The binder covers a largely helical surface on its target, the Spo0A C-terminal domain-containing protein from Erysipelotrichales (the sequence may be just one domain of it). Methionines, valines, a leucine and a proline sit there among charged side chains, and the 93-residue minibinder meets them with its first and third helices.

Target sequence: MMDTLTKELYEEVTNLLHDMGTPAHIKGHYYLSSAILEVYDHPELLKNMMNGLYATIAEAYDTTPSCVERSIRNAVEATLDRGDVDFLYSVFRNTISKNKGKPTNREFIMMVVDVLRVRHM

Starting binder: SEERREKLKAELRKAKALIEENKPSFAELGKKAEKLRRDAEEAAEEVDRIDEMSAEELKELLSRMYSLLLRAFDAGDEAERERERRRRGGGRR

Predicted starting complex, target first:
Amino acid sequence: MMDTLTKELYEEVTNLLHDMGTPAHIKGHYYLSSAILEVYDHPELLKNMMNGLYATIAEAYDTTPSCVERSIRNAVEATLDRGDVDFLYSVFRNTISKNKGKPTNREFIMMVVDVLRVRHM
Amino acid sequence: SEERREKLKAELRKAKALIEENKPSFAELGKKAEKLRRDAEEAAEEVDRIDEMSAEELKELLSRMYSLLLRAFDAGDEAERERERRRRGGGRR
């Protein structure tokens, strides 16, 4: 059960994803928002995506890690396809400038967590 | 503020600890992870000096630590793939 501060951070994450171009009413948006929130406090969950982060989200939403993975991948790709390139670059420049292609789910999530950490610290 | 600086320092120590948990994967990969090993050692030295850093330096270091952490997790995945190749008969092309 989320406390008040966690709900406020969740709403901030959801709004940031929306501003970045993530479609609002797909499952991947909810899974991605929850994933970012979990990693904010528990970055070790990114060590093994299937048995760590995706399993955690899947349990919370009564689904499977494979479903979580695919839904998050779809949301990430939709964000990159719809998003303002200059805005996305401004958010991810330290990480994207080192990658040749689209970020992996792990990379995308950590980049957003980094942005949130900088905002709050 | 000093409270925010202490929070940044705590996060840096957490990131360092997570990178260090992945050091066995660096050893398994040998030369493949040589640069990662050196970068992790340099980062650990920087974390030892965080009391001397400005808030801006702490934020920059934290971002570098997250990038390093991603590389550490990638090394863990590579080490696991190497172990799987050995179990499945190794020597396949």
């Amino acid at each position: 059960m989320m406390d008040t501060l966690t709900k406020e951070l969740y709403e901030e994450v959801t709004n940031l994803l929306h501003d970045m171009g993530t479609p609002a009413h797909i499952k991947g948006h909810y899974y991605l928002s929850s994933a970012i929130l979990e990693v904010y406090d528990h970055p070790e969950l990114l060590k093994n995506m299937m048995n760590g982060l995706y399993a955690t989200i899947a349990e919370a939403y009564d689904t499977t890690p494979s479903c979580v993975e695919r839904s998050i991948r779809n949301a990430v790709e939709a964000t990159l396809d719809r998003g303002d390139v200059d805005f996305l670059y401004s958010v991810f420049r330290n990480t994207i400038s080192k990658n040749k292609g689209k970020p992996t789910n792990r990379e995308f999530i950590m980049m957003v967590v980094d942005v949130l950490r900088v905002r709050h610290m | 503020s000093e409270e925010r600086r202490e929070k940044l320092k705590a996060e840096l120590r957490k990131a360092k600890a997570l990178i260090e948990e992945n050091k066995p994967s660096f050893a398994e990969l040998g030369k493949k992870a040589e640069k990662l090993r050196r970068d992790a050692e340099e980062a650990a030295e920087e974390v030892d000096r965080i009391d001397e850093m400005s808030a801006e330096e702490l934020k920059e270091l934290l971002s570098r630590m997250y990038s390093l952490l991603l590389r550490a997790f990638d090394a863990g995945d590579e080490a696991e793939r190497e172990r799987e190749r050995r179990r499945r008969g190794g020597g396949r092309r």

Every structure and effect on binding here is a computed best guess, and none is measured. Each candidate changes the binder and is compared with the baseline, the best design so far.

## Candidate 1: F73→Y

Binder F73, in helix 3, rests against target L46, K47 and R106. After F73→Y, the binder is predicted to show a large gain in affinity, and this becomes the baseline. Tyrosine keeps the same neighbours, so the contacts don't explain the gain, though a hydroxyl may suit these partly polar surroundings.

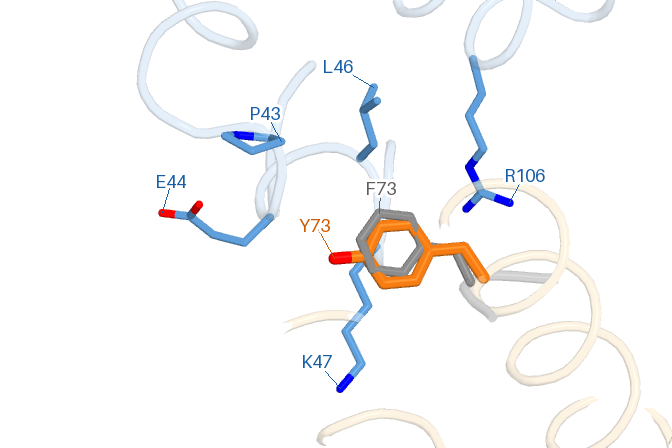
F73→Y near target L46, K47 and R106, with the old side chain gray, the new one orange and target residues blue. Throughout, dashed lines are the polar contacts of just the one model drawn; a bond that most other predictions lack is treated as absent in the text.

## Candidate 2: K7→A and Y73→F

Binder K7, in helix 1, touches target M121, while Y73 meets target L46, K47 and R106. Once both changes are introduced, the modelled interaction weakens sharply, and the baseline stands. No reliable placement emerges. Undoing the tyrosine probably contributes, given candidate 1, but the alanine's share is unknown.

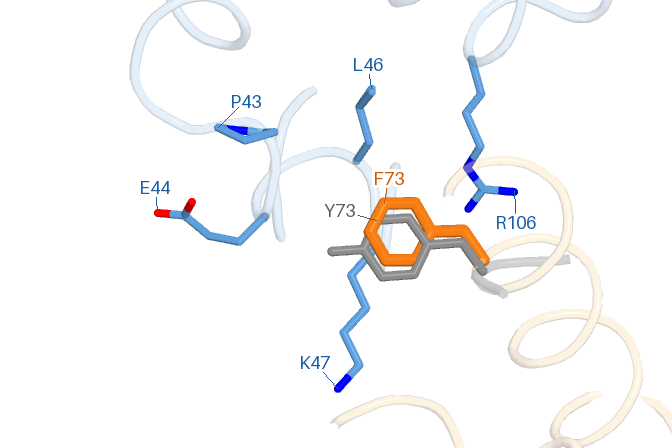
Y73→F beside target L46, K47 and R106.

## Candidate 3: K7→R and L18→S

In helix 1, binder K7 contacts target M121 and L18 covers target P43 and E44. The pair's predicted effect on binding is strongly negative, so neither is kept. The binder's position becomes uncertain. Serine may be too small and polar to cover the proline, although the two changes aren't separated.

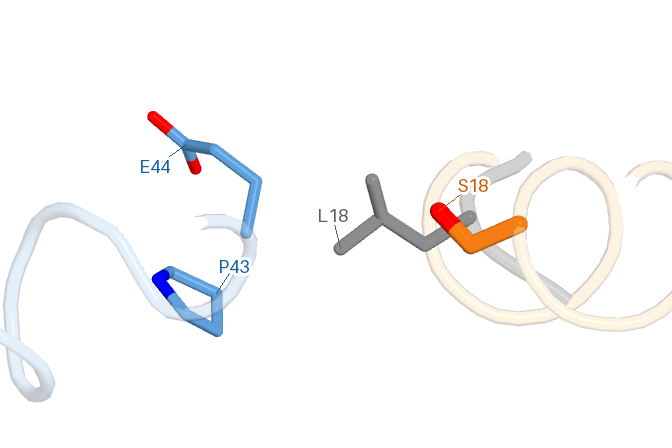
L18→S beside target P43 and E44.

## Candidate 4: L70→H

Binder L70, in helix 3, lies against target R106, E107 and M110. Were the binder to take on L70→H, the expected result would be a large loss of binding, so leucine stays. Histidine touches the same residues, with small contact shifts elsewhere. Its polar ring probably fits the methionine less well.

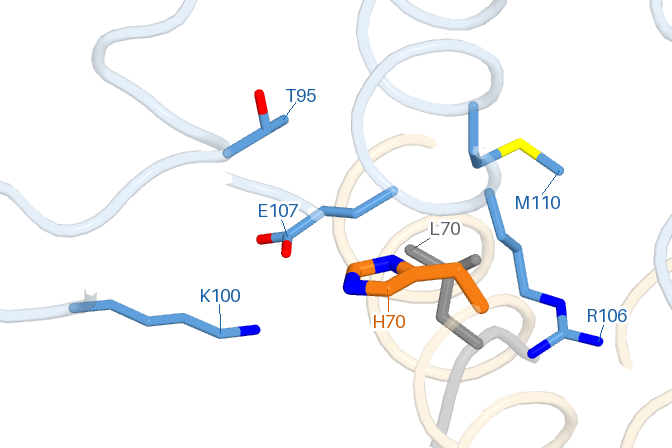
L70→H among target R106, E107 and M110.

## Candidate 5: S63→N

Binder S63, in helix 3, hydrogen-bonds to target D114. Relative to the baseline, S63→N is predicted to bind much worse and is dropped. Asparagine only grazes the aspartate, which suggests that the bond depends on the short reach of serine's hydroxyl.

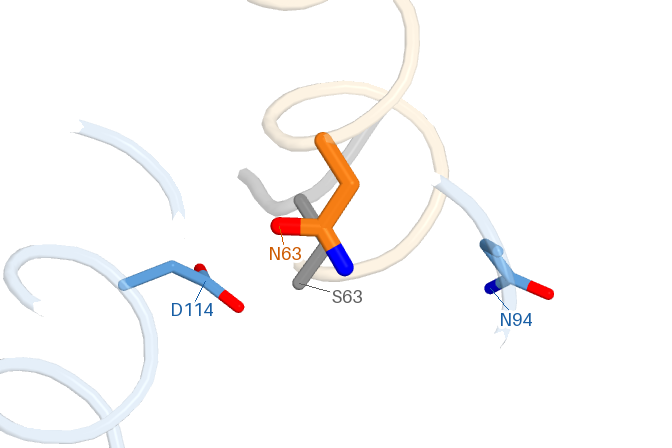
S63→N near target N94 and D114.

## Candidate 6: K14→E and Y73→Q

Binder K14, in helix 1, hydrogen-bonds to the backbone of target D41 and touches target P43. Binder Y73 meets target L46, K47 and R106. Together the changes appear to impair modelled binding severely, and both are dropped. There is no dependable pose. Glutamate near an acidic patch could be responsible, as could losing the aromatic ring.

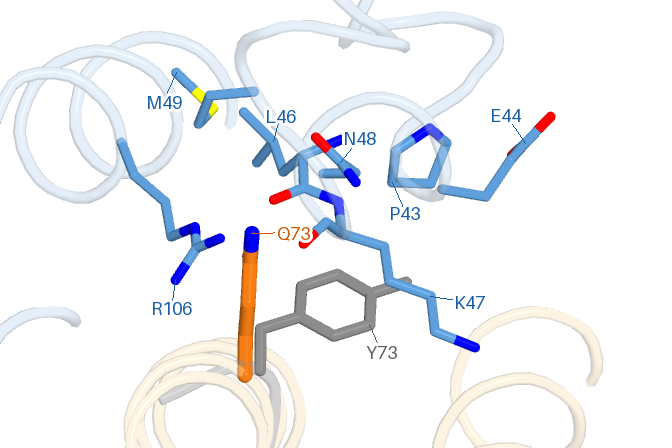
Y73→Q, laid onto the baseline's pose, near target L46, K47 and R106.

## Candidate 7: Y66→Q

Binder Y66, in helix 3, spans target M110, D114 and R117, hydrogen-bonding to the arginine. After Y66→Q, predicted affinity falls far below the baseline, so tyrosine stays. The binder finds no convincing position, plausibly because glutamine cannot replace the ring's broad packing surface.

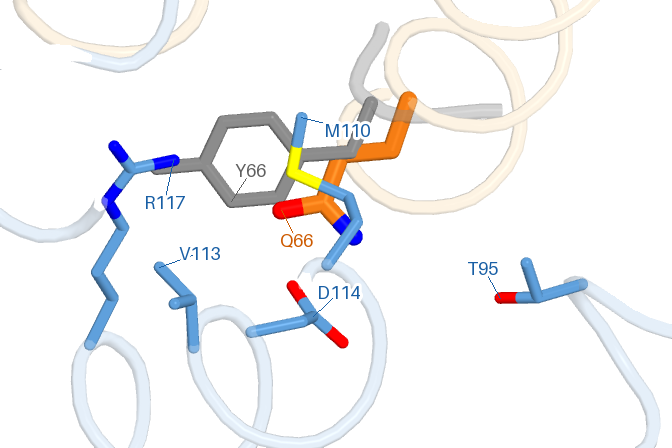
Y66→Q facing target M110, V113, D114 and R117.

## Candidate 8: E11→I

Binder E11, in helix 1, touches target R117 and M121 and forms a salt bridge with the arginine. Once E11→I is introduced, the computed interaction strengthens, giving a new baseline.

Isoleucine lies against target R117. Elsewhere, binder Y66 picks up target V113, while Y73 loses target R106. An exposed salt bridge often earns little because both charges are well solvated apart, so covering the arginine's hydrocarbon stem may be worth more.

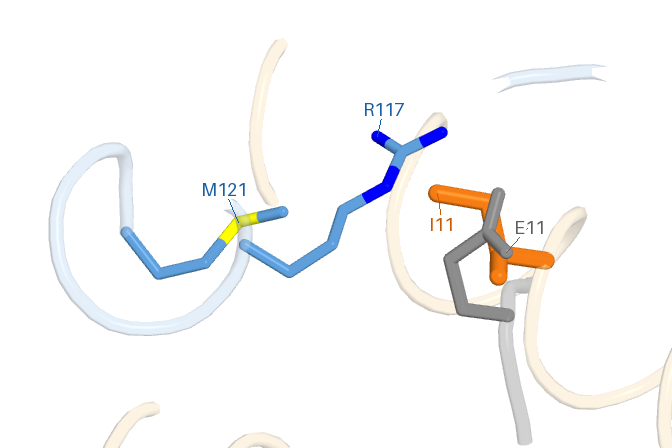
E11→I beside target R117 and M121.

## Candidate 9: N22→E and K59→A

Binder N22, in helix 1, just brushes target K47, and K59, in helix 3, contacts target M121. The predicted effect on binding is about neutral, and the baseline stands. Binder E22 forms a salt bridge with target K47, A59 still reaches the methionine, and R4 gains contact with target H120. These additions may be worth little, or shortening the lysine may offset them.

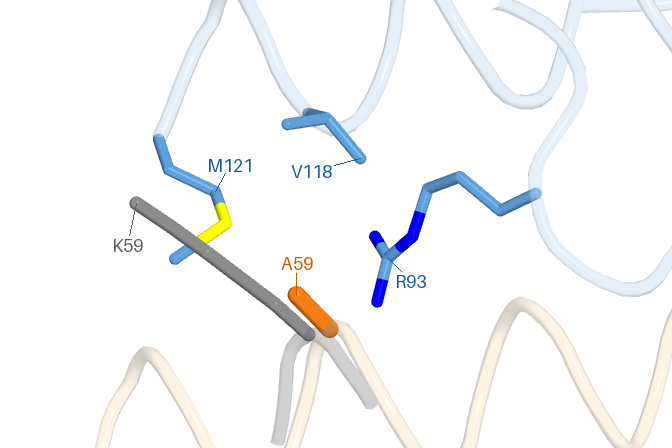
K59→A near target R93, V118 and M121.

## Candidate 10: S63→R and L70→W

Binder S63 bonds to target D114, and L70 sits against target R106 and E107. Taking on both changes would bring a heavy predicted loss of binding, so neither is kept. The complex has no trustworthy arrangement. Two much larger side chains may crowd this face of helix 3, though neither is tested alone.

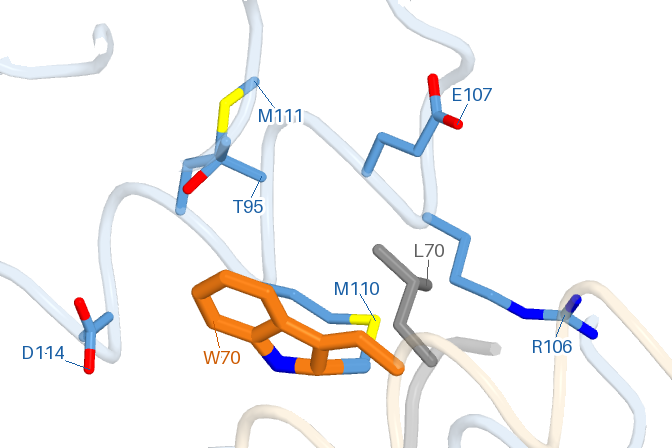
L70→W near target R106, E107 and M110.

## Candidate 11: R4→M and L70→D

Binder R4, early in helix 1, skims target H120 and M121, while L70 contacts target R106 and E107. Relative to the baseline, this pair is expected to bind far worse and is dropped.

The binder adopts a different pose, with M4 making no consistent contact. Binder D70 touches target I26 and K27, forming a salt bridge and a backbone hydrogen bond with the lysine. Aspartate may be unwelcome beside target E107 at the original site, but its effect isn't isolated.

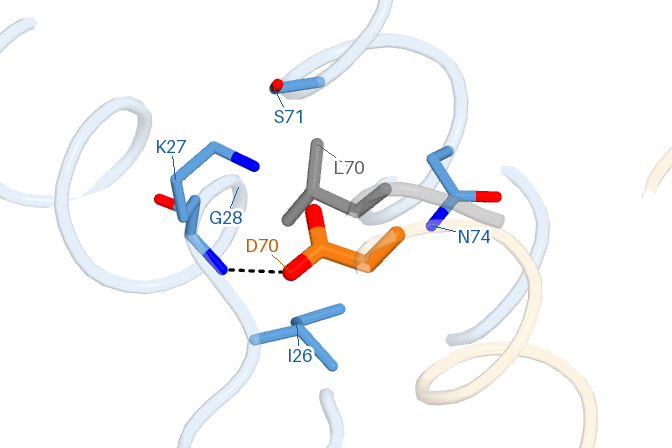
L70→D near target I26 and K27, with the old binder laid onto the new pose.

## Candidate 12: L8→F and N22→E

In helix 1, binder L8 leans on target M121 and N22 scarcely reaches target K47. The pair appears to improve predicted binding, and both changes enter the baseline.

Binder F8 covers target R117 as well as M121, and E22 packs and forms a salt bridge with target K47. Binder L58, K59 and Y73 gain contacts with target M121, V118 and R106, respectively. Since E22 also features in the neutral candidate 9, the larger ring is a plausible contributor, but no variant tests it alone.

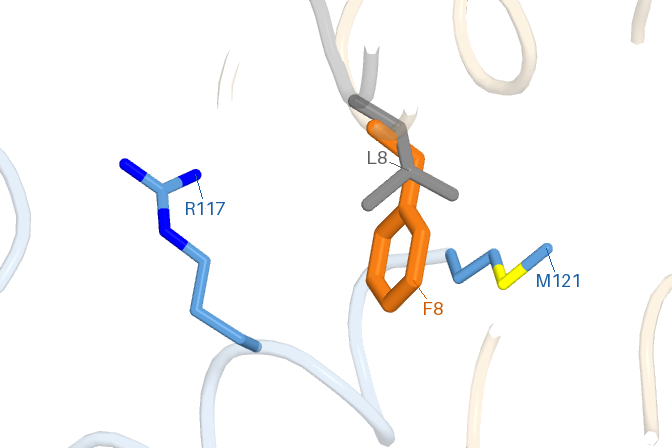
L8→F beside target R117 and M121.

## Candidate 13: L62→R

Binder L62, in helix 3, rests on target R117. After L62→R, the binder shows a large predicted loss in affinity, so leucine stays. Arginine keeps that contact and adds a salt bridge to target D114, but binder E22 and Y73 lose packing against target K47 and R106, respectively. A positive charge against target R117 may cost more than the bridge returns.

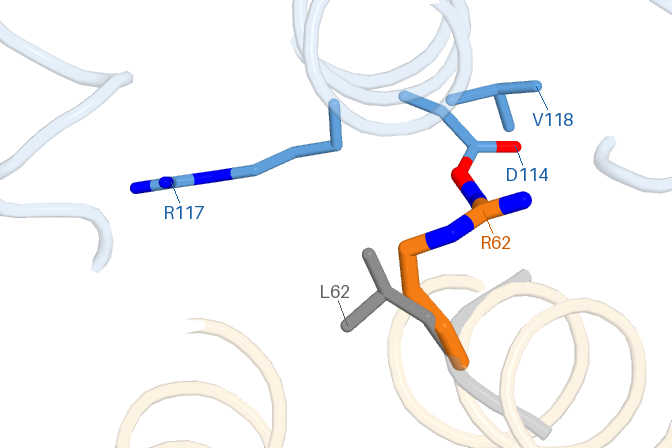
L62→R near target D114, R117 and V118.

## Candidate 14: L69→R

Binder L69, in helix 3, makes only glancing contact with target P43 and M110. With L69→R introduced, the modelled interaction weakens greatly, and the baseline stands. No clear pose results. The sparse contacts don't explain so large a loss, though a charge here might disturb the interface or the binder's own packing.

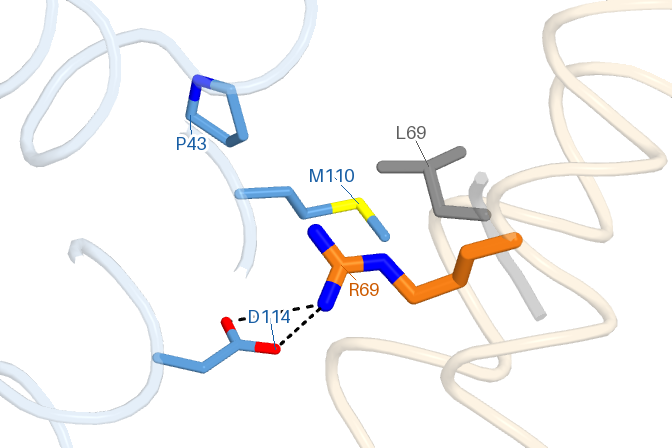
L69→R near target P43, M110 and D114.

## Candidate 15: E60→R and L69→D

Binder E60, in helix 3, forms a salt bridge with target R93, and L69 lightly touches target P43 and M110. The computed effect on binding is strongly negative, so both changes are dropped. The binder cannot be placed reliably. Its R60 could repel target R93, and position 69 may dislike either charge, but the two effects aren't separable.

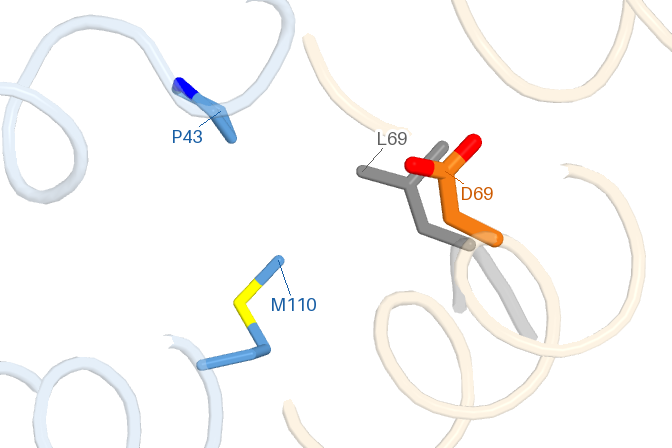
L69→D, laid onto the baseline's pose, near target P43 and M110.

## Candidate 16: S67→A

Binder S67, in helix 3, brushes target N94 and T95. Were the binder to take on S67→A, the predicted result would be essentially unchanged binding, so the baseline stands. Alanine makes no persistent target contact, and the hydroxyl seems to contribute little.

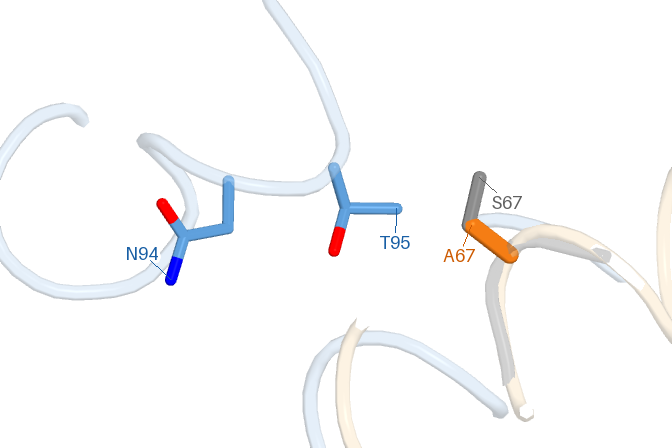
S67→A near target N94 and T95.

## The best design and what the target wants

Candidate 12 is the best overall. It carries L8→F, E11→I, N22→E and F73→Y, has a confidently modelled interface, and is predicted to bind far better than the start.

Final binder: SEERREKFKAILRKAKALIEEEKPSFAELGKKAEKLRRDAEEAAEEVDRIDEMSAEELKELLSRMYSLLLRAYDAGDEAERERERRRRGGGRR

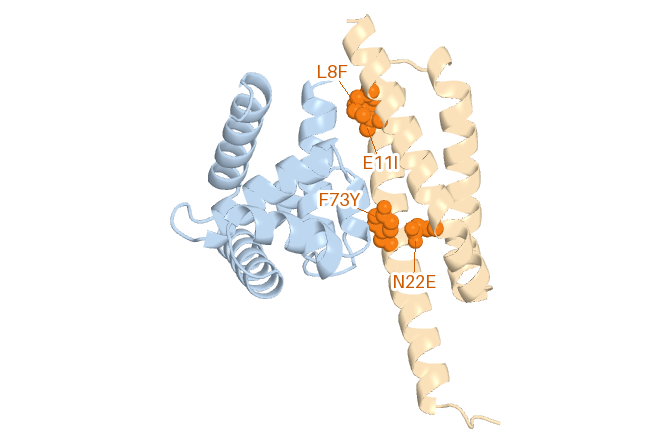
The final complex, with the target pale blue, the binder pale orange and side chains that differ from the start as orange spheres.

On binder helix 3, the predictions favor tyrosine at 73 against target L46, K47 and R106, leucine at 70 against target M110, and tyrosine at 66 across target M110, V113, D114 and R117. They also favor a small serine at 63 to bond with target D114, and leucines at 62 and 69. Position 67 accepts serine or alanine.

On helix 1, they favor hydrophobic cover for target R117 and M121, with isoleucine at 11 and, less certainly, phenylalanine at 8. Binder K14, L18, E22 and E60 look worth keeping, though the evidence comes only from paired changes. Binder D74 and D77 form salt bridges with target R106 but are untested.

The predictions argue against charge at binder positions 62 and 69, polar or bulky replacements at 70, longer side chains at 63, and giving up either interface tyrosine. They favor preserving close packing over adding a salt bridge at its expense.